Biochemist: The target is a DNA-(apurinic or apyrimidinic site) lyase, a repair enzyme that cuts DNA where a base is missing. What site does our 90-residue minibinder face?

Target: MPEGHSVHRLAKQFTSVFTGARLAVSSPQGRFAAGAEQLDGATLVSALAHGKQMFLRFDNDRVLRIHLGLYGAWSFGGDATFRGASSIGAPRRVGESEQPSDGGPAAYAGPPDPVGAVRVRLVSDHGWADLRGPTACEVITAAEEKVARAKLGPDPLRPRPDGSAFVTKVMSSITPVGIQLMNQAVIAGIGNIYRAEVLFLQGINPWRPGKQLREDEALGIWADTVRLMRDGVREGRIITTTVEARNGRPKRSAPTYVYKRTGEPCRRCGTAILSAEMAARTVYWCPSCQAD

Starting binder: GKMTEKEARKAAKKAVKEFDKNNPDEYIIYSVKDMADMLEAAMAGEDKKTTKKAVKALYDMQGGGKGEDIEVEEDDDDLVDALVHFALNP

The two are predicted to dock like this:
């Protein structure tokens, strides 16, 4: 499942490529035909990410709500003015970056024939976007968007991110912090990889009850989450290790401190990394660095 | 297919573990072909027609082609859930 850094990259790309454009909207697979009809011919006003969900707002007061889920992805293309990644989401092209490409062919003749099970296709004068495999793809009202977003916790990647609601909520519960960080109502957009890495960097045991967190510890979790997820947006992938912690190894071979490193020596102290099942997910930690 | 969810999950976990053992570099970044190979391994007990149908459904959802130039950044537990989905819903 794409974590929030990927969803924010999607929203940035929609903003760059499609905001202000009138869109032809269709459902090549047919499952979204009624929804596509509601959007067809409307102008995209804005794109917003909140956690793992994206909201595309149109000038007819309709909102396209997308949740990619486990295997959802967007593909993009366009004429010579197109600047962006060719795919974002669960699948993406190898070696892609957030850096704009030089654009598509000068002799652009519109979008190619749809490939695969395309739920929704968006087409402007200059480009196209195809969605496959979403968990949610629906047209909602602005009022319904407000309700949906109110169920989500604060998103670390919002402009001027404010962790105060997260700090209050996480410290109010006896639920282990490792469980709380996976709850999108507590903090939006973090997944299993960022959970493991942030708790390691803060030296906090995943089973620590939230009520036993000090305020400075909860603030530290928030601050490191903001920093790491911003790095993930910039890099286009999750890399949490510093140059120093990699000890001369490339980012590709040493991207994480603890995630998927069971039995490996901790990059900070050399203690073997542990893993266990926590609420149906595998959690990874250093028992020495993250004591108690 | 004939697989139960429990059988598919066990087989998918095994396939992911074996793949990661044999391919340690960028083990949080998978190609769609890597996912297809893991799905085939998880479905080794199924007939070839069912397996081919599931692999086609995976490619249809992930980009419509067998491109090694498409990669997936995926938590292993989420990868297992995705493989189980395709194994049970070819």
């Amino acid at each position: 499942m794409p974590e929030g850094h990927s969803v924010h990259r999607l929203a940035k790309q929609f903003t760059s490529v499609f905001t202000g454009a009138r869109l032809a909207v269709s459902s090549p697979q047919g499952r979204f035909a009624a929804g596509a009809e509601q959007l067809d011919g409307a102008t995209l006003v804005s794109a917003l990410a909140h956690g793992k969900q994206m909201f595309l707002r149109f000038d007819n007061d309709r909102v396209l709500r997308i949740h990619l889920g486990l295997y959802g992805a967007w593909s993009f293309g366009g004429d010579a003015t197109f600047r962006g990644a060719s795919s974002i989401g669960a699948p993406r092209r190898v070696g892609e970056s957030e850096q704009p490409s030089d654009g598509g062919p000068a002799a652009y003749a519109g979008p190619p024939d749809p490939v695969g099970a395309v739920r929704v296709r968006l087409v402007s004068d200059h480009g196209w976007a195809d969605l496959r495999g979403p968990t949610a793809c629906e047209v909602i009202t602005a009022a319904e968007e407000k309700v949906a977003r109110a169920k989500l916790g604060p998103d670390p990647l919002r402009p001027r991110p404010d962790g105060s609601a997260f700090v209050t909520k996480v410290m109010s519960s006896i639920t282990p912090v490792g469980i709380q960080l996976m709850n999108q109502a507590v903090i939006a957009g973090i997944g299993n990889i960022y959970r493991a890495e942030v708790l390691f960097l803060q030296g906090i045991n995943p089973w620590r009850p939230g009520k036993q967190l000090r305020e400075d510890e909860a603030l530290g979790i928030w601050a490191d989450t903001v920093r790491l997820m911003r790095d993930g947006v910039r890099e286009g992938r999750i890399i949490t290790t510093t140059v120093e912690a990699r000890n001369g190894r490339p980012k590709r071979s040493a991207p994480t401190y603890v995630y998927k490193r069971t039995g490996e020596p901790c990059r900070r102290c050399g203690t073997a990394i542990l893993s266990a099942e926590m609420a149906a997910r595998t959690v990874y930690w250093c028992p020495s660095c993250q004591a108690d | 297919g004939k697989m139960t969810e429990k059988e598919a999950r066990k087989a998918a976990k095994k396939a992911v573990k074996e793949f990661d053992k044999n391919n340690p570099d960028e083990y949080i970044i998978y190609s769609v072909k890597d996912m297809a190979d893991m799905l085939e391994a998880a479905m080794a007990g199924e007939d070839k027609k069912t397996t081919k149908k599931a692999v086609k459904a995976l490619y249809d959802m992930q980009g419509g082609g067998k491109g090694e130039d498409i990669e997936v950044e995926e938590d292993d537990d989420d990868l297992v859930d995705a493989l189980v989905h395709f194994a049970l819903n070819p």

Structural biologist: Mostly loops and strands, with many basic side chains and some hydrophobic ones. All the structures and outcomes here are computed predictions, not laboratory measurements.

Biochemist: The first step is Asp81→Asn, in the binder's fourth helix. The aspartate rests on target Leu70 and forms a salt bridge with target Arg281. What happens?

Structural biologist: A large predicted loss, with no reliable placement of the binder. Asparagine has nearly the same shape, so the missing negative charge is the likely cause. The starting sequence remains the working design.

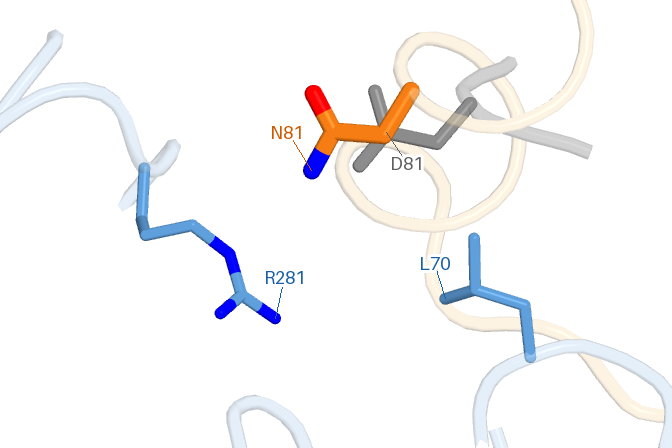
Binder Asp81→Asn beside Leu70 and Arg281, with the old side chain gray, the new one orange and target residues blue. The close-ups each come from a single predicted structure, whose polar contacts are dashed; the text follows the consensus of the predictions, so the two can differ.

Biochemist: What about Met61→Glu, in the binder's third helix? The methionine only grazes target Tyr71, Arg132 and Gly133.

Structural biologist: That is predicted to bind better, and it joins the working design. Glu61 settles against Tyr71, and binder Asp75 gains a salt bridge to target Arg281. An acid may suit these basic surroundings, though Glu61 forms no salt bridge itself.

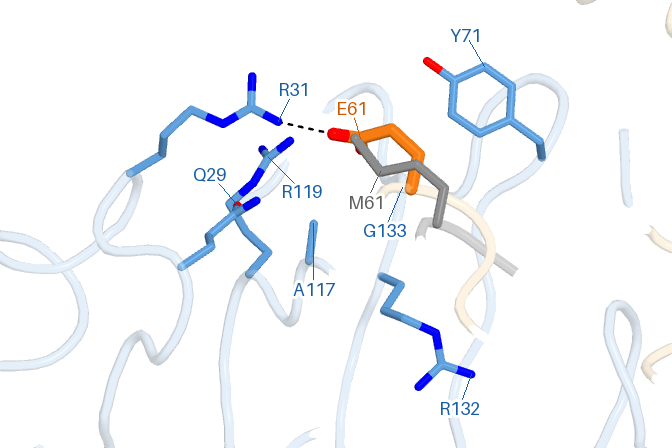
Binder Met61→Glu near target Tyr71, Arg132 and Gly133.

Biochemist: Next come Glu71→Tyr, in the binder's second strand, and Asp75→Asn, in the following loop. Glu71 pairs its backbone with target Arg92, touches Val94 and salt-bridges Arg252. Asp75 hydrogen-bonds to target Asn192 and Tyr259, touches Ile193 and salt-bridges Arg281.

Structural biologist: Together they are predicted to destabilize the complex greatly, leaving its arrangement uncertain. Each removes a charge paired with an arginine, a plausible cause, but their effects can't be separated.

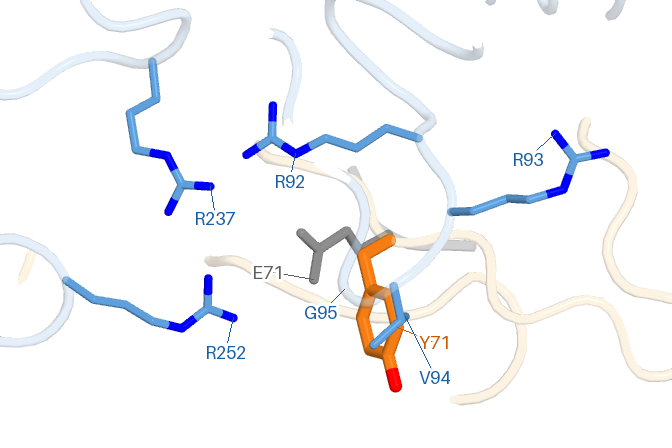
Binder Glu71→Tyr, laid onto the earlier pose, near target Arg92, Val94 and Arg252.

Biochemist: And Asp69→Glu with Asp78→Arg? Binder Asp69, in a loop, touches target Val94 and bonds to it backbone to backbone. Asp78, in the fourth helix, contacts target Met1 and Leu70, bonds to the Met1 backbone and salt-bridges Arg281.

Structural biologist: This is expected to be a far weaker binder, and no dependable pose emerges. Arg78 probably repels Arg281, although the longer acid at 69 could contribute.

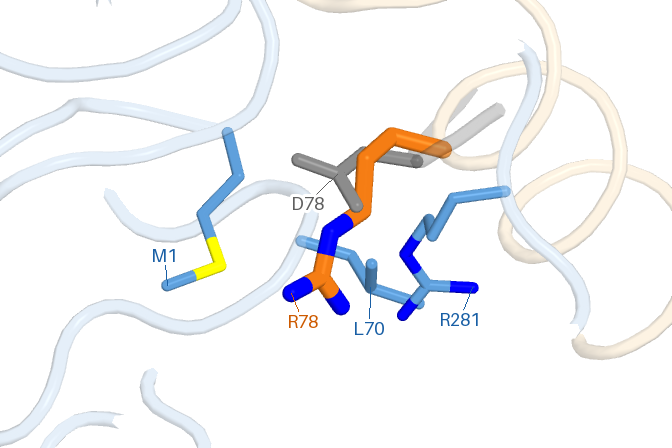
Binder Asp78→Arg with target Met1, Leu70 and Arg281.

Biochemist: How does Ile70→Pro fare? That isoleucine, in the binder's second strand, lies against target Pro91 and Arg92.

Structural biologist: The predicted loss is large, and the new contacts can't be trusted. Proline lacks a backbone NH and restricts the chain, so it likely distorts the strand that pairs with the target.

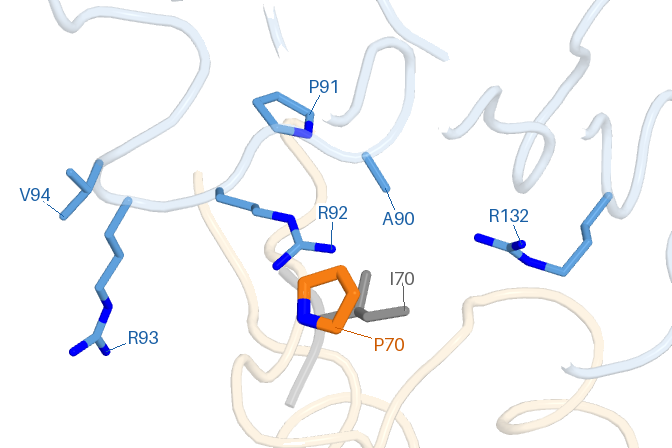
Binder Ile70→Pro beside target Pro91, Arg92 and Arg93.

Biochemist: Take Tyr27→Phe with Glu61→Tyr. The binder's loop residue Tyr27 bonds through its backbone to target Lys260, and Glu61 leans on target Tyr71.

Structural biologist: The pair is predicted to bind worse. Phe27 keeps that bond and contacts target Pro255, Tyr259 and Lys260. Tyr61 touches target Tyr71 and Gly133, while binder Gln62 loses Tyr71. Crowding there or the lost charge might matter, but neither replacement is isolated.

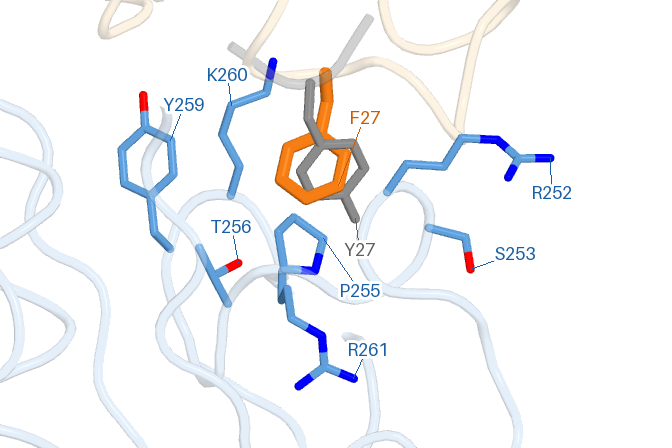
Binder Tyr27→Phe near target Pro255, Tyr259 and Lys260.

Biochemist: What of Ile70→Leu with Glu73→Arg, both in the binder's second strand? Ile70 sits on target Pro91 and Arg92. Glu73 contacts target Arg237 and Ile238, and hydrogen-bonds to His5 and the Ile238 backbone.

Structural biologist: A large predicted loss. Leu70 keeps those contacts and adds target Arg93. Arg73 bonds to the backbone of target Gly236 but lies close to Arg92 and Arg237, and binder Asp75 loses its salt bridge. Repulsion seems likely, though leucine may share the blame.

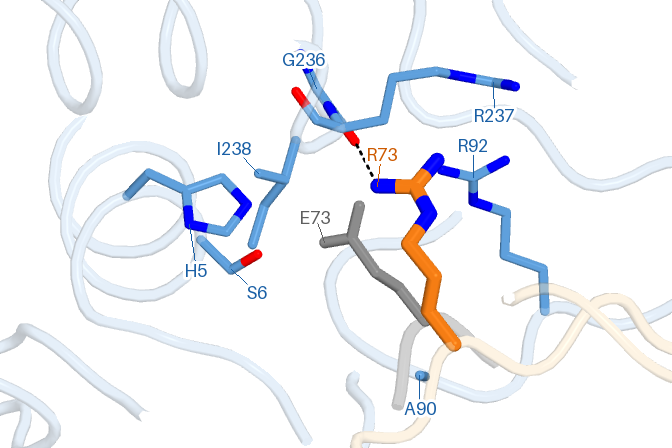
Binder Glu73→Arg among target Arg92, Gly236 and Arg237.

Biochemist: And Gln62→Met, in the binder's third helix, where glutamine touches target Tyr71?

Structural biologist: Predicted binding is essentially unchanged, so the working design keeps glutamine. Met62 reaches target Tyr71 and Pro91. Target Ala90 gains a backbone bond with binder Glu73 but loses contact with binder Val72, perhaps an even trade.

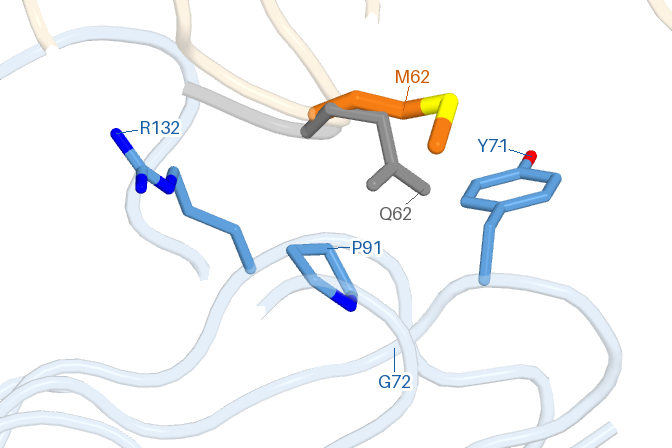
Binder Gln62→Met beside target Tyr71 and Pro91.

Biochemist: Now Glu73→Trp with Ala82→Ser. Glu73 engages target His5, Arg237 and Ile238, while Ala82, in the binder's fourth helix, touches target Leu70.

Structural biologist: They are predicted to bind far worse. Trp73 lies against target Ile193 and Ile238 without the glutamate's hydrogen bonds, Ser82 only skims Leu70 and Tyr71, and binder Glu61 loses Tyr71. Either the missing bonds or a hydroxyl facing a hydrophobic patch could be responsible.

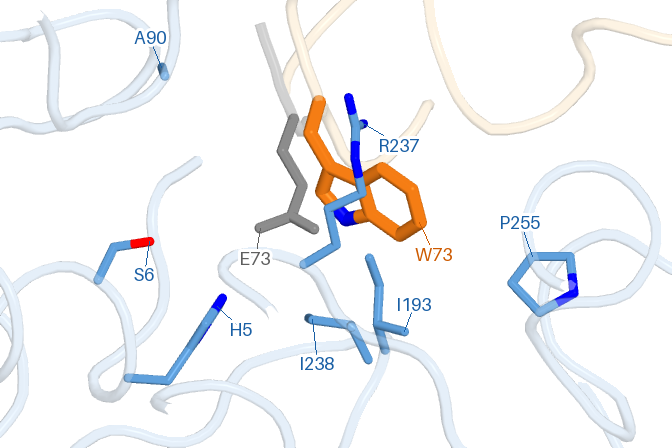
Binder Glu73→Trp near target His5, Ile193 and Ile238.

Biochemist: What does Glu73→Asp do alone, starting from those same target partners, His5, Arg237 and Ile238?

Structural biologist: It is predicted to destabilize the complex sharply. Asp73 still touches Arg237 and bonds to the Ile238 backbone, but loses the His5 bond and the Ile238 packing. Binder Asp75 also loses its salt bridge. With charge preserved, reach appears to matter.

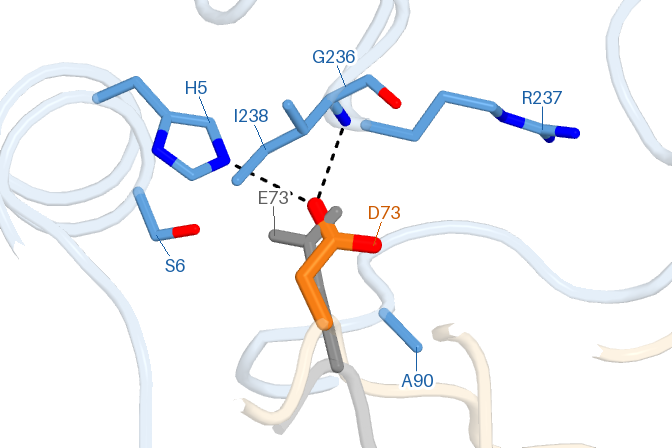
Binder Glu73→Asp with target His5, Arg237 and Ile238.

Biochemist: Then Asp77→Glu, in the binder's fourth helix. The aspartate rests against target Arg281 and hydrogen-bonds to the side chain and backbone of Thr282.

Structural biologist: That brings a large predicted loss, with no credible bound arrangement. The extra methylene probably pushes the carboxylate out of position for Thr282.

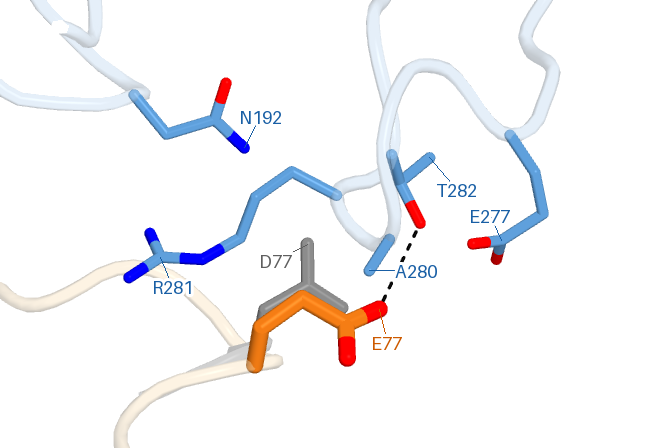
Binder Asp77→Glu beside target Asn192, Arg281 and Thr282.

Biochemist: How about Glu26→Ser with Glu74→Ile, both in binder loops? Glu26 hardly reaches target Arg252, and Glu74 bonds to the backbone of target Met1.

Structural biologist: A predicted gain, and both enter the working design. Ser26 just brushes target Lys260, as Ile74 does Met1 and Leu70, while binder Glu61 gains a bond to the backbone of target Gly133. These contacts don't clearly explain the gain.

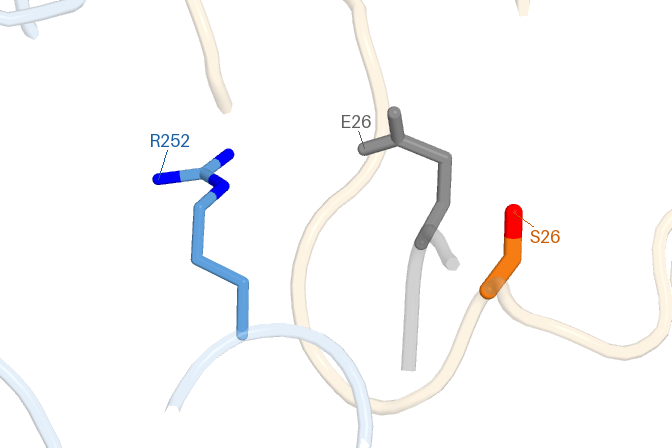
Binder Glu26→Ser near target Arg252.

Biochemist: Next is Gln62→Met with Asp78→Asn. Binder Gln62 now touches target Tyr71 and Pro91. Asp78 still contacts target Met1 and Leu70 and salt-bridges Arg281.

Structural biologist: This step is predicted to stabilize the complex, and both replacements carry forward. Met62 keeps the same partners, while Asn78 leaves Met1, stays on Leu70 and hydrogen-bonds to Arg281. Binder Asp77 gains a bond to target Asn192, and Glu73 trades its His5 and Ile238 bonds for a salt bridge with target Arg237. Methionine alone is neutral on the earlier background, which hints at Asn78 or the combination.

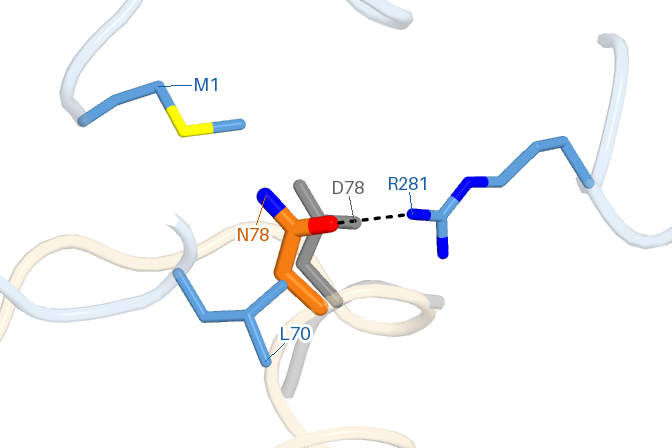
Binder Asp78→Asn with target Met1, Leu70 and Arg281.

Biochemist: What about Ala82→Val? That binder alanine now sits against target Tyr71.

Structural biologist: It is expected to be a weaker binder. Val82 touches target Leu70 and Tyr71, but binder Asp81 loses Leu70 and Asp77 loses its bond to target Asn192. The branched side chain may nudge the helix out of place.

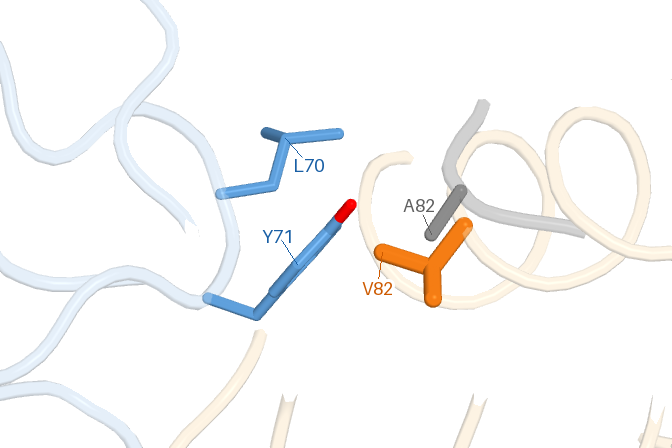
Binder Ala82→Val beside target Leu70 and Tyr71.

Biochemist: And Ala82→Asp, from the same contact with target Tyr71?

Structural biologist: Here the predicted loss is large. Asp82 meets target Leu70 instead, and binder Glu73 loses its backbone bond to target Ala90 and its Arg237 salt bridge. A charge is probably costly against this hydrophobic patch.

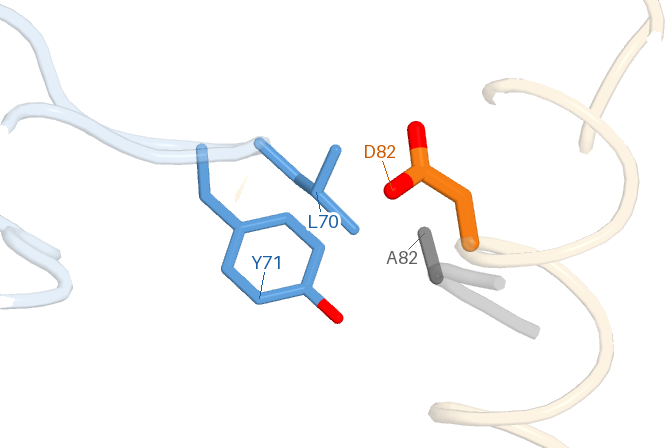
Binder Ala82→Asp beside target Leu70 and Tyr71.

Biochemist: What about Asp77→Ala with Ala82→Gly? Binder Asp77 bonds to target Asn192, Thr282 and, through its backbone, Arg281. Ala82 touches target Tyr71.

Structural biologist: That variant is predicted to bind much worse. Ala77 merely rests on Arg281, and Gly82 scarcely reaches target Leu70. Lost hydrogen bonds, lost packing and a more flexible helix could all contribute.

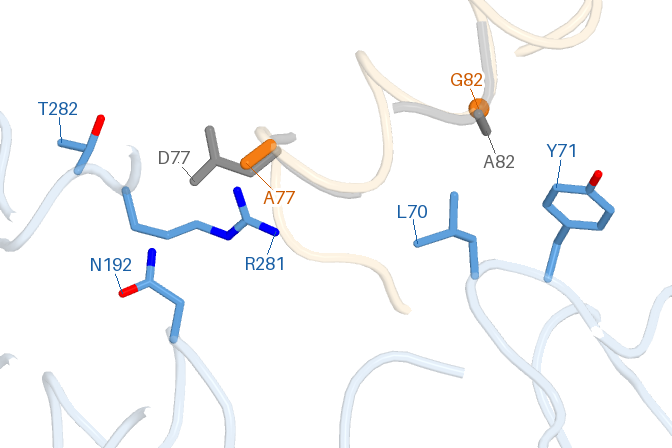
Binder Asp77→Ala and Ala82→Gly with target Leu70, Tyr71, Asn192, Arg281 and Thr282.

Biochemist: Which design comes out best overall?

Structural biologist: The one carrying Glu26→Ser, Met61→Glu, Gln62→Met, Glu74→Ile and Asp78→Asn. It is predicted to bind far better than the start, with a confidently modelled interface.

Final binder: GKMTEKEARKAAKKAVKEFDKNNPDSYIIYSVKDMADMLEAAMAGEDKKTTKKAVKALYDEMGGGKGEDIEVEIDDDNLVDALVHFALNP

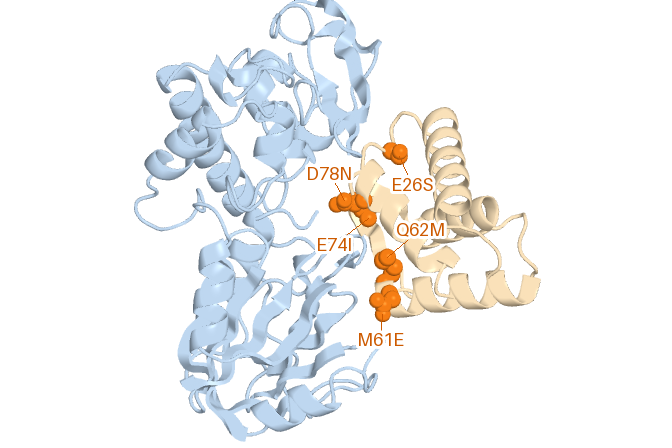
The whole final complex, with the target pale blue, the binder pale orange and side chains that differ from the start as orange spheres.

Biochemist: So what does this target want from a binder?

Structural biologist: The predictions favor precisely placed acids: binder Asp81 against target Arg281, Asp77 at target Asn192 and Thr282, and Glu73 between target Arg92 and Arg237. Length appears to count, since exchanging aspartate and glutamate at 73 or 77 brings large predicted losses. Binder Glu71 and Asp75 look worth keeping, though they change only as a pair, whereas neutral residues are accepted at 26, 74 and 78.

They also favor an intact binder strand at 70 to 73, running along target Ala90 to Val94, with isoleucine at 70. Around target Tyr71, they support binder glutamate at 61, methionine or glutamine at 62, and a small, nonpolar alanine at 82. They disfavor proline at 70, bulk or an acid at 82 and, judging from paired replacements, arginine at 73 or 78, where it faces the target's own arginines.